Researcher: Let's begin with the surface the binder covers. The target is an ArsR/SmtB family transcription factor from an unclassified Rhizobium, and the binder is a nanobody. These are the two starting chains, each numbered straight along its sequence.
Target: MAEISKLEFKDFIVSSNILLAAMAHPKRLLMLQILLEEELSVTDLANRCGIKIGTVSRHLTILRSACLVTCKPYGTTCYYSCRSSAVTKMTRTLTDIQFPDADPMWS
Starting binder: QVQLQESGGGLVQPGGSLRLSCAASGSSSSIYTMGWYRQAPGKQREQVATILVGDDTDYADSVKGRFTISRDNAKNTVYLQMNSLKPEDTAVYYCNALEYGPRRGYPPSWGQGTQVTVSS

In silico complex, binder last:
Amino acid sequence: MAEISKLEFKDFIVSSNILLAAMAHPKRLLMLQILLEEELSVTDLANRCGIKIGTVSRHLTILRSACLVTCKPYGTTCYYSCRSSAVTKMTRTLTDIQFPDADPMWS
Amino acid sequence: QVQLQESGGGLVQPGGSLRLSCAASGSSSSIYTMGWYRQAPGKQREQVATILVGDDTDYADSVKGRFTISRDNAKNTVYLQMNSLKPEDTAVYYCNALEYGPRRGYPPSWGQGTQVTVSS
Repeated sequence: MAEISKLEFKDFIVSSNILLAAMAHPKRLLMLQILLEEELSVTDLANRCGIKIGTVSRHLTILRSACLVTCKPYGTTCYYSCRSSAVTKMTRTLTDIQFPDADPMWS
Repeated sequence: QVQLQESGGGLVQPGGSLRLSCAASGSSSSIYTMGWYRQAPGKQREQVATILVGDDTDYADSVKGRFTISRDNAKNTVYLQMNSLKPEDTAVYYCNALEYGPRRGYPPSWGQGTQVTVSS
């Protein structure tokens, strides 16, 4: 509970802003929810989102730059996934805020 | 699975307009994306426009500025307003829906297609 109170407050502000800015887009939030559960190529992710490949690639670059997704090479194809504890914890926190008494059917 | 019913195709002169409609029926509460794809003879099906949850949209570059996708949530219906039509827009237009599900989601749902022909 008190660990952030003894840390560099500037580092907290900068790191939190990077995380929030990367997540603050409907397409990127959708992509993150899918990538938390599956490893997908750019083409497969584009099909799962209903978004053209070029748009998905641009958003993946943003997510990768914020270290929220990783790319695992498999031959000439890169498979993306999200194993970020920050994304997992943020998703749980947002769910608790939006649906404090909700049936967990959404999880 | 949802069922999709398309309407609004037809024959139009270059520069003309058409409005496509796609009504979703059945269990539609899990749909997170609806949209339009098109396929001309001998060509691969291509994305034209999609609308996501929160009304965020995505357009093929070839239709930006000419086509507008919209949604009427009360009717579970998406529309494609097509303006400034060109002969290159001639294709069968398919409505599509993507549903959230417990494992990788459900397979995409497709309409039967509606022909759009742009000719002098």
What does the covered surface look like?

Modeller: It is a patch of helices and loops with two characters. One side is basic, with the target's K27 and K52 near P26, G50 and I51. The other mixes greasy L30 and I34 with polar or charged Q33, E37, E38 and R48. In the starting model, the binder's CDR2 takes the basic side: D56 and D58 form salt bridges with K27 and K52. CDR1 and CDR3 cover the rest, with R104 pairing with E38. All of this is computed, not measured: each effect comes from comparing how good the interface looks in one predicted complex and in another.

Researcher: Trial 1 starts from that design, so it is the baseline. The changes are Y to L at position 32 in CDR1, and P to R at 102 and P to N at 108 in CDR3. Y32 lies against the target's L30 and its side chain hydrogen-bonds to the backbone of R48. Neither proline has a steady contact. Is the variant a stronger binder than the baseline?

Modeller: Yes, it is predicted to be stronger, so all three changes carry forward. L32 keeps the contact with L30 but loses the hydrogen bond. N108 now hydrogen-bonds to R48, both backbone and side chain, and R102 forms a salt bridge with the target's D103. The pose also shifts, and the binder's Y37 gains hydrogen bonds to the backbones of N47 and G50. A likely reason is that polar side chains at 102 and 108 offer bonds that proline cannot, though the trial doesn't separate the three changes.

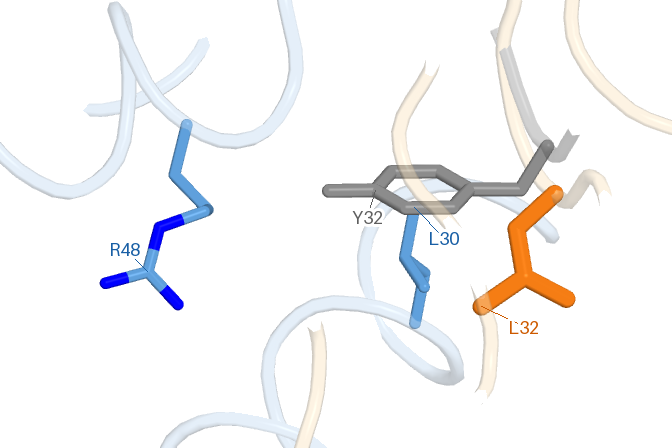
Close-up of Y to L at position 32, with the old side chain gray, the new one orange, and the target's L30 and R48 blue. Throughout, dashed lines are the polar contacts of just the one model drawn; the text follows the consensus of the predictions, so the two can differ.

Researcher: Trial 2 makes T to W at position 33 in CDR1 and F of the new N108. T33's side chain hydrogen-bonds to the backbone of the target's C49, and N108 holds R48. Is this pair an upgrade over the baseline for binding?

Modeller: No, it's a predicted downgrade, and a large one. The model no longer settles on a placement for the binder, so there are no new contacts to trust. Both changes swap a small polar side chain for a bulky aromatic one, which probably costs hydrogen bonds and may crowd the surface. The baseline stays.

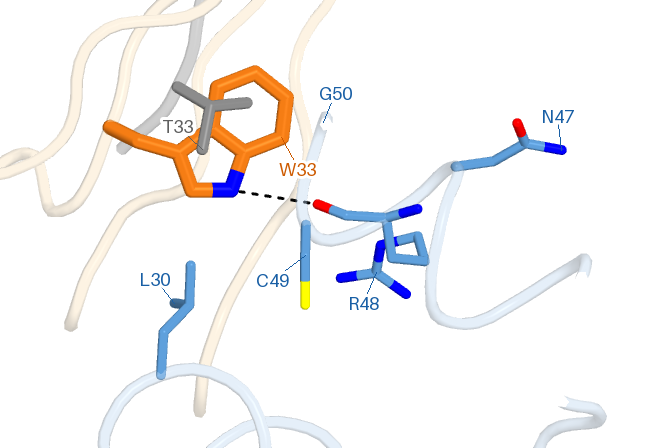
Close-up of T to W at position 33, with the target's L30, N47, R48, C49 and G50.

Researcher: Trial 3 stays in CDR3, with L to I at position 98 and N to S at 108. L98 rests on the target's L30, R48 and C49, and N108 still bonds to R48. Should we expect this variant to keep, gain or lose binding?

Modeller: It is likely to lose binding, by a wide margin. Again the prediction finds no reliable placement. Both changes look mild: isoleucine is still greasy and serine still polar. Serine is shorter, so it may not reach R48 as asparagine does, but the contacts can't say which change matters more.

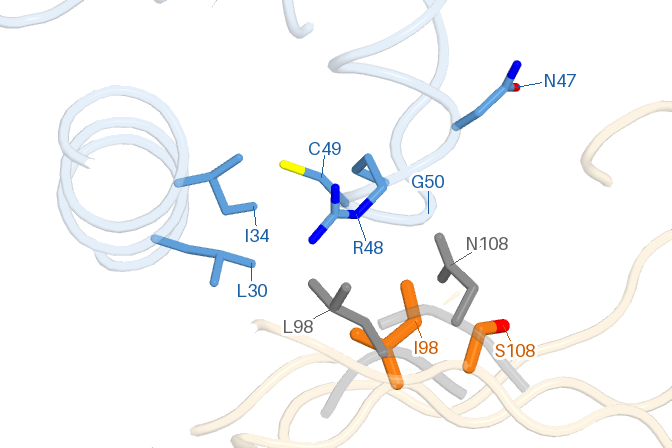
Close-up of L to I at position 98 and N to S at 108, with the target's L30, I34, N47, R48, C49 and G50.

Researcher: Trial 4 has T to N at position 50 and D to Y at 58, both in CDR2, plus Y to M at 100 in CDR3. T50's side chain hydrogen-bonds to the backbone of the target's G50. D58 forms a salt bridge with K27, bonds to the backbone of K52 and lies against I51. Y100 only grazes M105. True or false: this variant would outperform the baseline in binding the target?

Modeller: False; it is predicted to fall far short, with no dependable pose. The plainest inference concerns D58: tyrosine has no negative charge to offer K27. The other two changes may contribute as well.

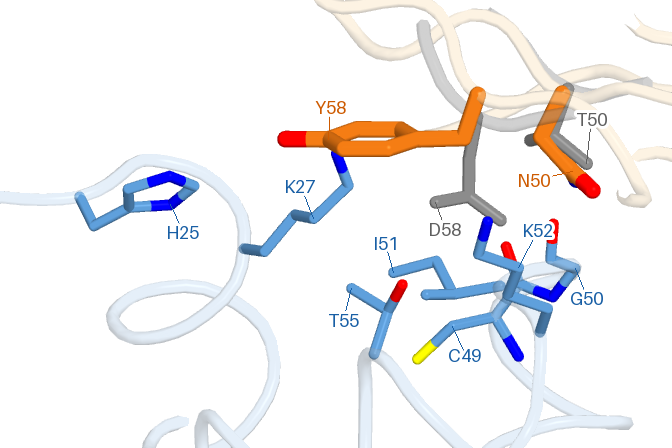
Close-up of D to Y at position 58 and T to N at 50, laid onto the earlier design's pose, with the target's H25, K27, C49, G50, I51, K52 and T55.

Researcher: Trial 5 also sits in CDR2: T to Y at position 50, D to N at 56 and D to I at 58. T50 and D58 do what you just described, and D56 forms a second salt bridge with K27. Is this set likely to make the binder stickier toward the target?

Modeller: No, it is likely much less sticky, and the predicted pose is lost. Two acids facing a lysine become neutral, which probably removes much of the attraction on the basic side. The new tyrosine at 50 can't be judged apart from them.

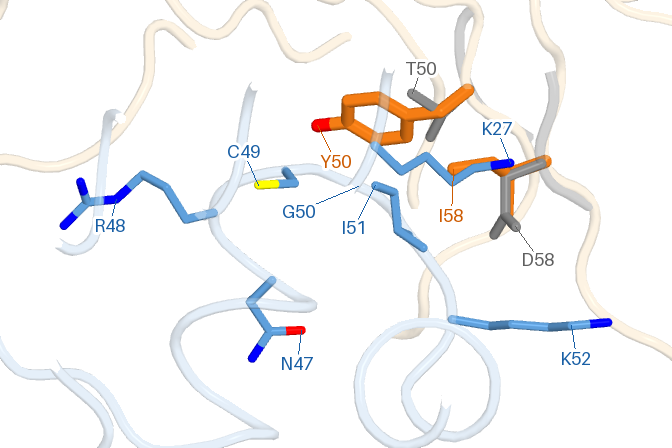
Close-up of D to I at position 58 and T to Y at 50, laid onto the earlier design's pose, with the target's K27, N47, R48, C49, G50, I51 and K52.

Researcher: In trial 6, CDR3 gets Y to K at position 106 and N to E at 108. Y106 lies over the target's Q33, I34 and E37, and its backbone hydrogen-bonds to R48. N108 bonds to R48 too. Would this be a stronger binder than the baseline?

Modeller: No, it is predicted to be far weaker, and the model can't place it with confidence. On charge alone, lysine near E37 and glutamate near R48 might look attractive, yet that doesn't rescue the pair. Losing tyrosine's broad aromatic surface is a plausible cost.

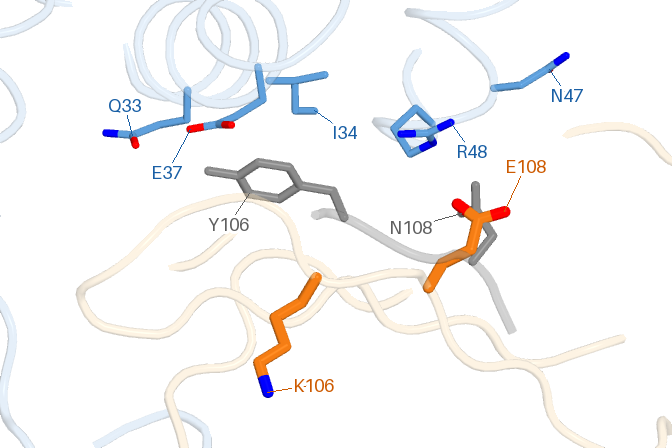
Close-up of Y to K at position 106 and N to E at 108, with the target's Q33, I34, E37, N47 and R48.

Researcher: Trial 7 makes Y to F at position 59, at the end of CDR2, and G to N at 101 in CDR3. Y59 has only a marginal contact with the target's K52, and G101 has no steady one. Is that an upgrade for binding?

Modeller: Yes, it's a predicted upgrade, so F59 and N101 join the baseline. The backbone at 59 now hydrogen-bonds to K52, while N101 still has no steady contact. Phenylalanine lacks only tyrosine's hydroxyl, which had no listed bond to lose. Beyond that, the contacts don't explain the gain.

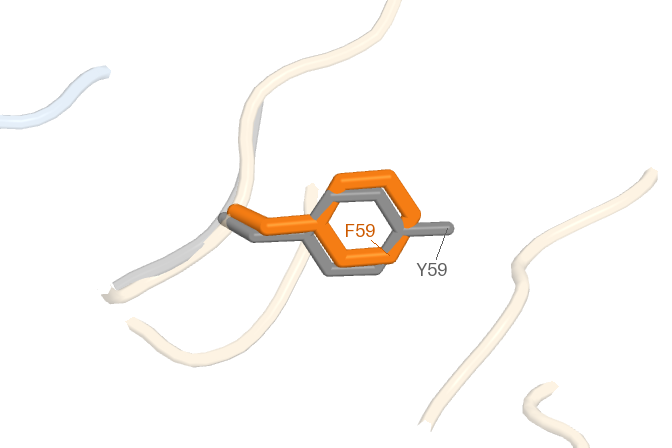
Close-up of Y to F at position 59, where no target residue is close enough to be drawn.

Researcher: Trial 8 puts tyrosine back at position 32, and adds D to E at 58 and G to R at 105 in CDR3. L32 touches the target's L30. D58 now bonds to T55 and the backbone of K52, and lies against K27, I51 and K52. G105 just brushes E37. Is the variant expected to keep, gain or lose binding?

Modeller: It is likely to lose binding, heavily. Locally it looks healthy: Y32 still meets L30, E58 keeps both hydrogen bonds and adds a salt bridge with K27, and R105 lies against E37. Elsewhere, though, L98 comes off L30, and Y106 comes off Q33 and I34. That lost packing in CDR3 is the likeliest cost, but no single change can be blamed.

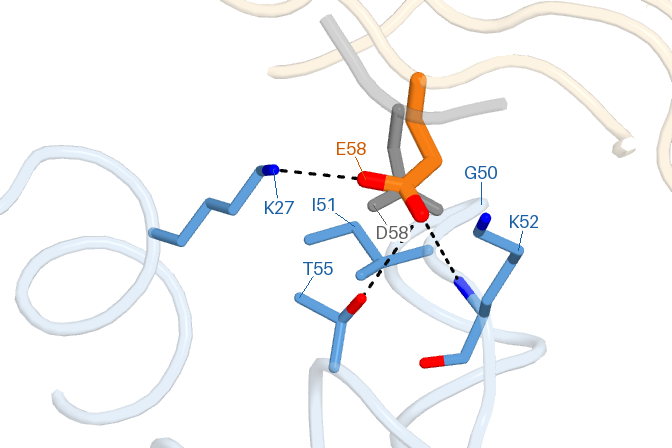
Close-up of D to E at position 58, with the target's K27, G50, I51, K52 and T55.

Researcher: Trial 9 takes two leucines: L to G at position 32 and L to F at 98. L32 covers the target's L30, and L98 touches L30, R48 and C49. True or false: this one would outperform the baseline?

Modeller: False; it is predicted to underperform badly, with no stable answer for the pose. Glycine has no side chain to cover L30, and phenylalanine may be too bulky where L98 sits. Either could matter.

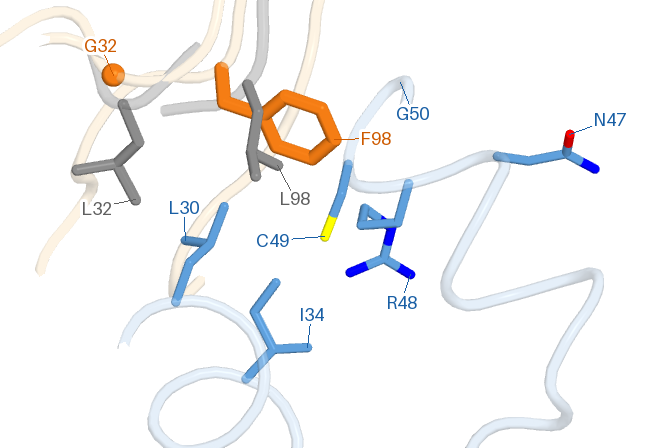
Close-up of L to F at position 98 and L to G at 32, laid onto the earlier design's pose, with the target's L30, I34, N47, R48, C49 and G50.

Researcher: Trial 10 has F to R at position 59 and N to D at 108. At 59 the backbone bonds to the target's K52; N108's side chain bonds to the backbone of R48. Is the binder likely to get stickier?

Modeller: No, it is likely far less sticky. The backbone bond at 59 survives, but D108 has no steady contact and L98 comes away from L30. Aspartate's charge might seem to suit R48, yet it doesn't replace what asparagine did. A new arginine near K52 may also add repulsion.

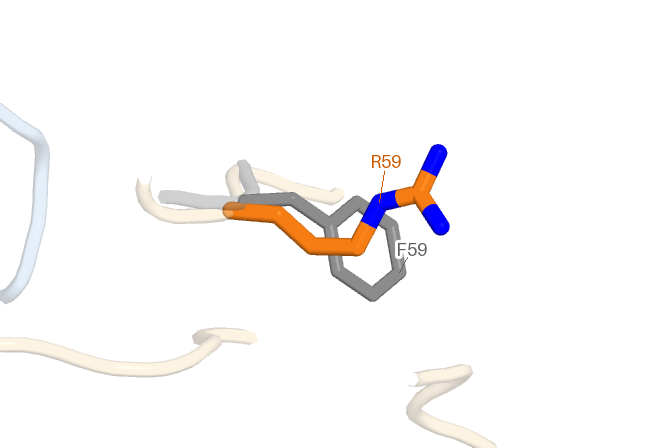
Close-up of F to R at position 59, where no target residue is close enough to be drawn.

Researcher: Trial 11 makes E to S at position 99 and P to Q at 107, both in CDR3. Neither old residue has a steady contact. Is this variant a stronger binder than the baseline?

Modeller: Yes, it is predicted to be stronger, so S99 and Q107 are carried forward. S99 still touches nothing steadily, and Q107 comes only just within reach of R48. The larger differences are next door: Y100 now hydrogen-bonds to E37 and lies against it, and Y106 leans on R48. In exchange, L98 leaves L30 and the backbone bond from 106 to R48 goes. Removing a negative charge from a loop near E37 may help, but that is a tentative reading.

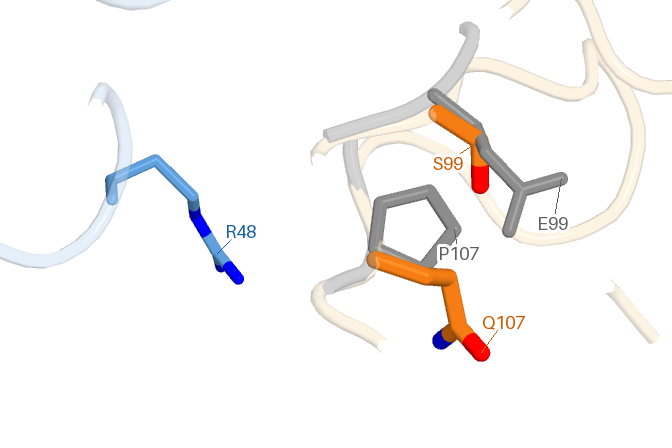
Close-up of P to Q at position 107 and E to S at 99, with the target's R48.

Researcher: Trial 12 returns to CDR2 with L to S at position 52 and D to Y at 58. L52 lies along the target's K27. D58 bonds to T55 and the backbone of K52, and touches K27 and I51. Upgrade or not?

Modeller: It's a predicted downgrade, a large one, and the pose dissolves. Serine is too small to cover what leucine covered, and tyrosine again takes an acid away from the two lysines. The two effects can't be separated here.

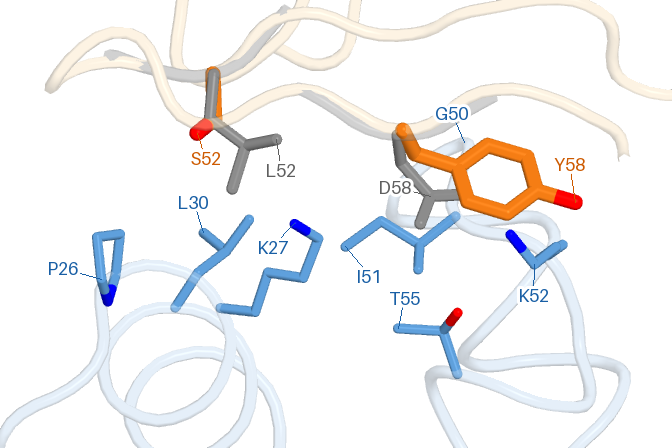
Close-up of D to Y at position 58 and L to S at 52, laid onto the earlier design's pose, with the target's P26, K27, L30, G50, I51, K52 and T55.

Researcher: Trial 13 is L to M at position 98 and N to R at 108. L98 now rests only on the target's R48, while N108 bonds to R48 through both backbone and side chain. Keep, gain or lose?

Modeller: It is likely to lose binding, by a lot. M98 actually reaches more of the target: L30, I34, R48 and C49. R108 bonds to the backbone of N47 and lies against R48, but T33 loses its bond to C49. Two arginines side by side repel, which may outweigh the added contact.

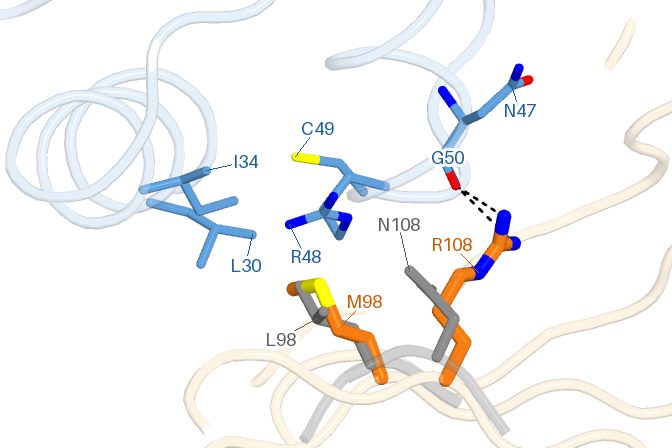
Close-up of L to M at position 98 and N to R at 108, with the target's L30, I34, N47, R48, C49 and G50.

Researcher: Trial 14 has T to V at position 33, D to G at 55 in CDR2, and Y to F at 106. T33's side chain bonds to the backbone of the target's C49, and D55 touches nothing steadily. Y106's side chain bonds to the backbone of Q33, and its ring lies over Q33, I34, E37 and R48. True or false: it would outperform the baseline?

Modeller: False; the two are predicted to tie, so the baseline stays as it is. V33 and F106 give up their side-chain hydrogen bonds. Yet F106 still covers Q33, I34 and E37, its backbone bonds to R48, and L52 picks up P26 and L30. Greasy contact probably makes up for the lost polar bonds.

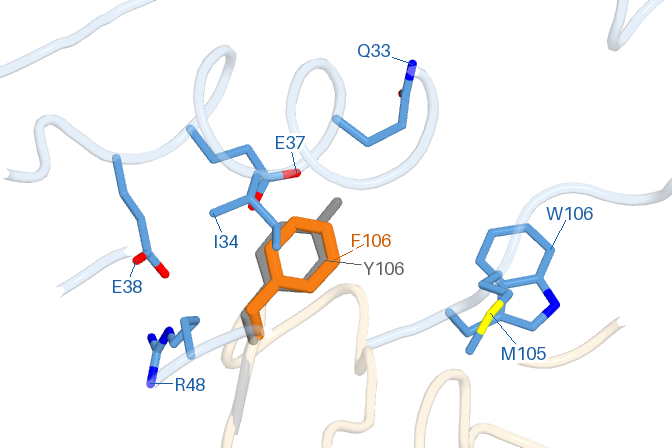
Close-up of Y to F at position 106, with the target's Q33, I34, E37, E38, R48, M105 and W106.

Researcher: Trial 15 makes L to P at position 52 and N to Q at 108. L52 lies along K27, and N108 bonds to R48. Glutamine carries the same amide as asparagine, so is the binder likely to be stickier?

Modeller: No, it is likely much less sticky, with no trustworthy pose. Glutamine is longer, so its amide may not sit where asparagine's does. Proline at 52 is also smaller and stiffer than leucine, so the loss can't be pinned on either.

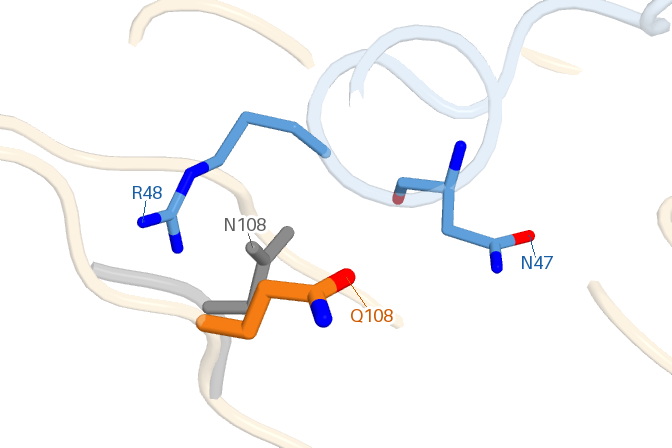
Close-up of N to Q at position 108, laid onto the earlier design's pose, with the target's N47 and R48.

Researcher: Trial 16 puts proline back at position 102 and makes N to E at 108. R102's side chain now bonds to the backbone of the target's P104, and N108 still holds R48. Stronger than the baseline?

Modeller: No, it is predicted to be far weaker. P102 has no steady contact, and E108 has only a faint one with N47. T33 also loses its bond to C49, and Y37 its contact with G50. The likely reason is that neither new side chain replaces the hydrogen bonds of the old one.

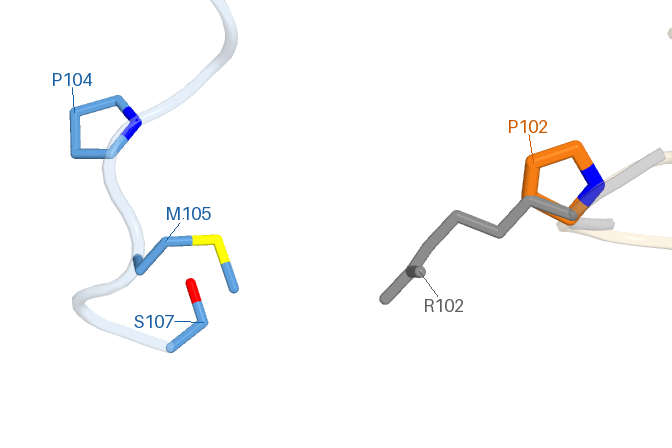
Close-up of R to P at position 102, with the target's P104, M105 and S107.

Researcher: Trial 17 puts glutamates side by side in CDR2: T to E at position 57 and D to E at 58. The backbone at 57 bonds to K27, and D58 has its usual bonds to K52 and T55. Is more acid here an upgrade?

Modeller: No, it's a predicted downgrade, again large, and the pose is lost. Extra negative charge near K27 and K52 sounds favorable, so charge alone doesn't explain this. The longer side chains may fit poorly, but that is only a guess.

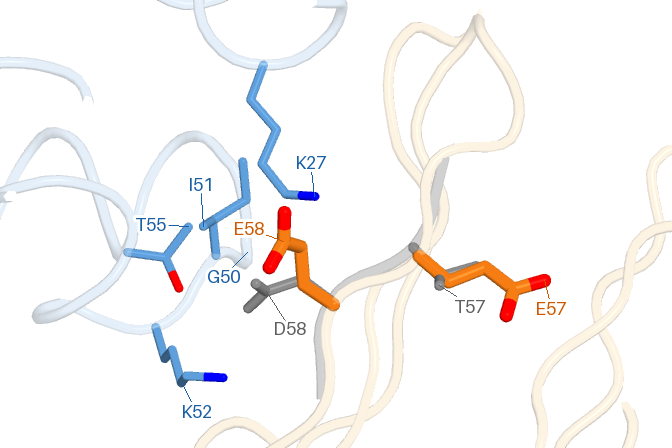
Close-up of D to E at position 58 and T to E at 57, laid onto the earlier design's pose, with the target's K27, G50, I51, K52 and T55.

Researcher: Trial 18 combines T to F at position 33, Y to K at 106 and N to D at 108. T33 bonds to C49, Y106 covers Q33, I34, E37 and R48, and N108 bonds to R48. Keep, gain or lose?

Modeller: It is likely to lose binding, by a large margin, with no pose to rely on. The changes strip an aromatic ring from 106 and the amide from 108, and put a bulky ring at 33. Any of these could hurt.

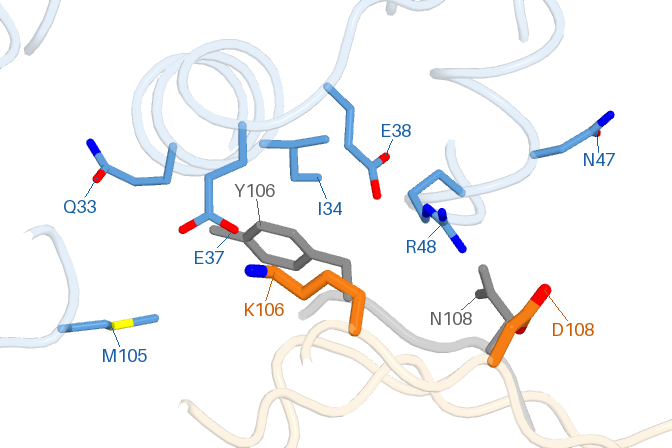
Close-up of Y to K at position 106 and N to D at 108, laid onto the earlier design's pose, with the target's Q33, I34, E37, E38, N47, R48 and M105.

Researcher: So which design ends up best?

Modeller: The one from trial 11, predicted to bind far better than the start. It carries L32, F59, S99, N101, R102, Q107 and N108.
Final binder: QVQLQESGGGLVQPGGSLRLSCAASGSSSSILTMGWYRQAPGKQREQVATILVGDDTDFADSVKGRFTISRDNAKNTVYLQMNSLKPEDTAVYYCNALSYNRRRGYQNSWGQGTQVTVSS

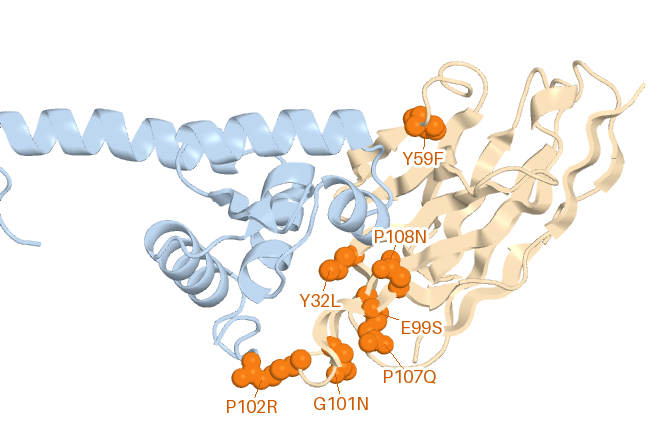
The whole final complex, target pale blue and binder pale orange, with the side chains that differ from the start as orange spheres.

Researcher: What does this target want from a binder, then?

Modeller: On the basic side, the predictions favor acids of the right length. D56 pairs with K27, D61 in the framework pairs with K52, and D58 bonds to T55 and the backbone of K52. Neutral replacements at 58 appear only in losing trials, and so does glutamate, even where it keeps most of the contacts. Beside them, L52 gives greasy cover, and small, polar T50 bonds to the backbone of G50.

Around R48, asparagine at 108 is the clearest preference. Phenylalanine, serine, glutamate, aspartate, arginine and glutamine all lose there, though always alongside another change. Position 106 wants a flat aromatic: phenylalanine holds level in company, while lysine appears only in losses. Leucine is favored at 98 and 32, with the same caution about shared changes. Position 33 seems to accept something small, threonine or valine, but not a large ring. At 102, arginine is favored over proline.

What to avoid is neutralizing the acids that face K27 and K52, adding positive charge beside K52 or R48, and trusting a local contact count. Some variants gain contacts where they are changed and are still predicted to bind far worse.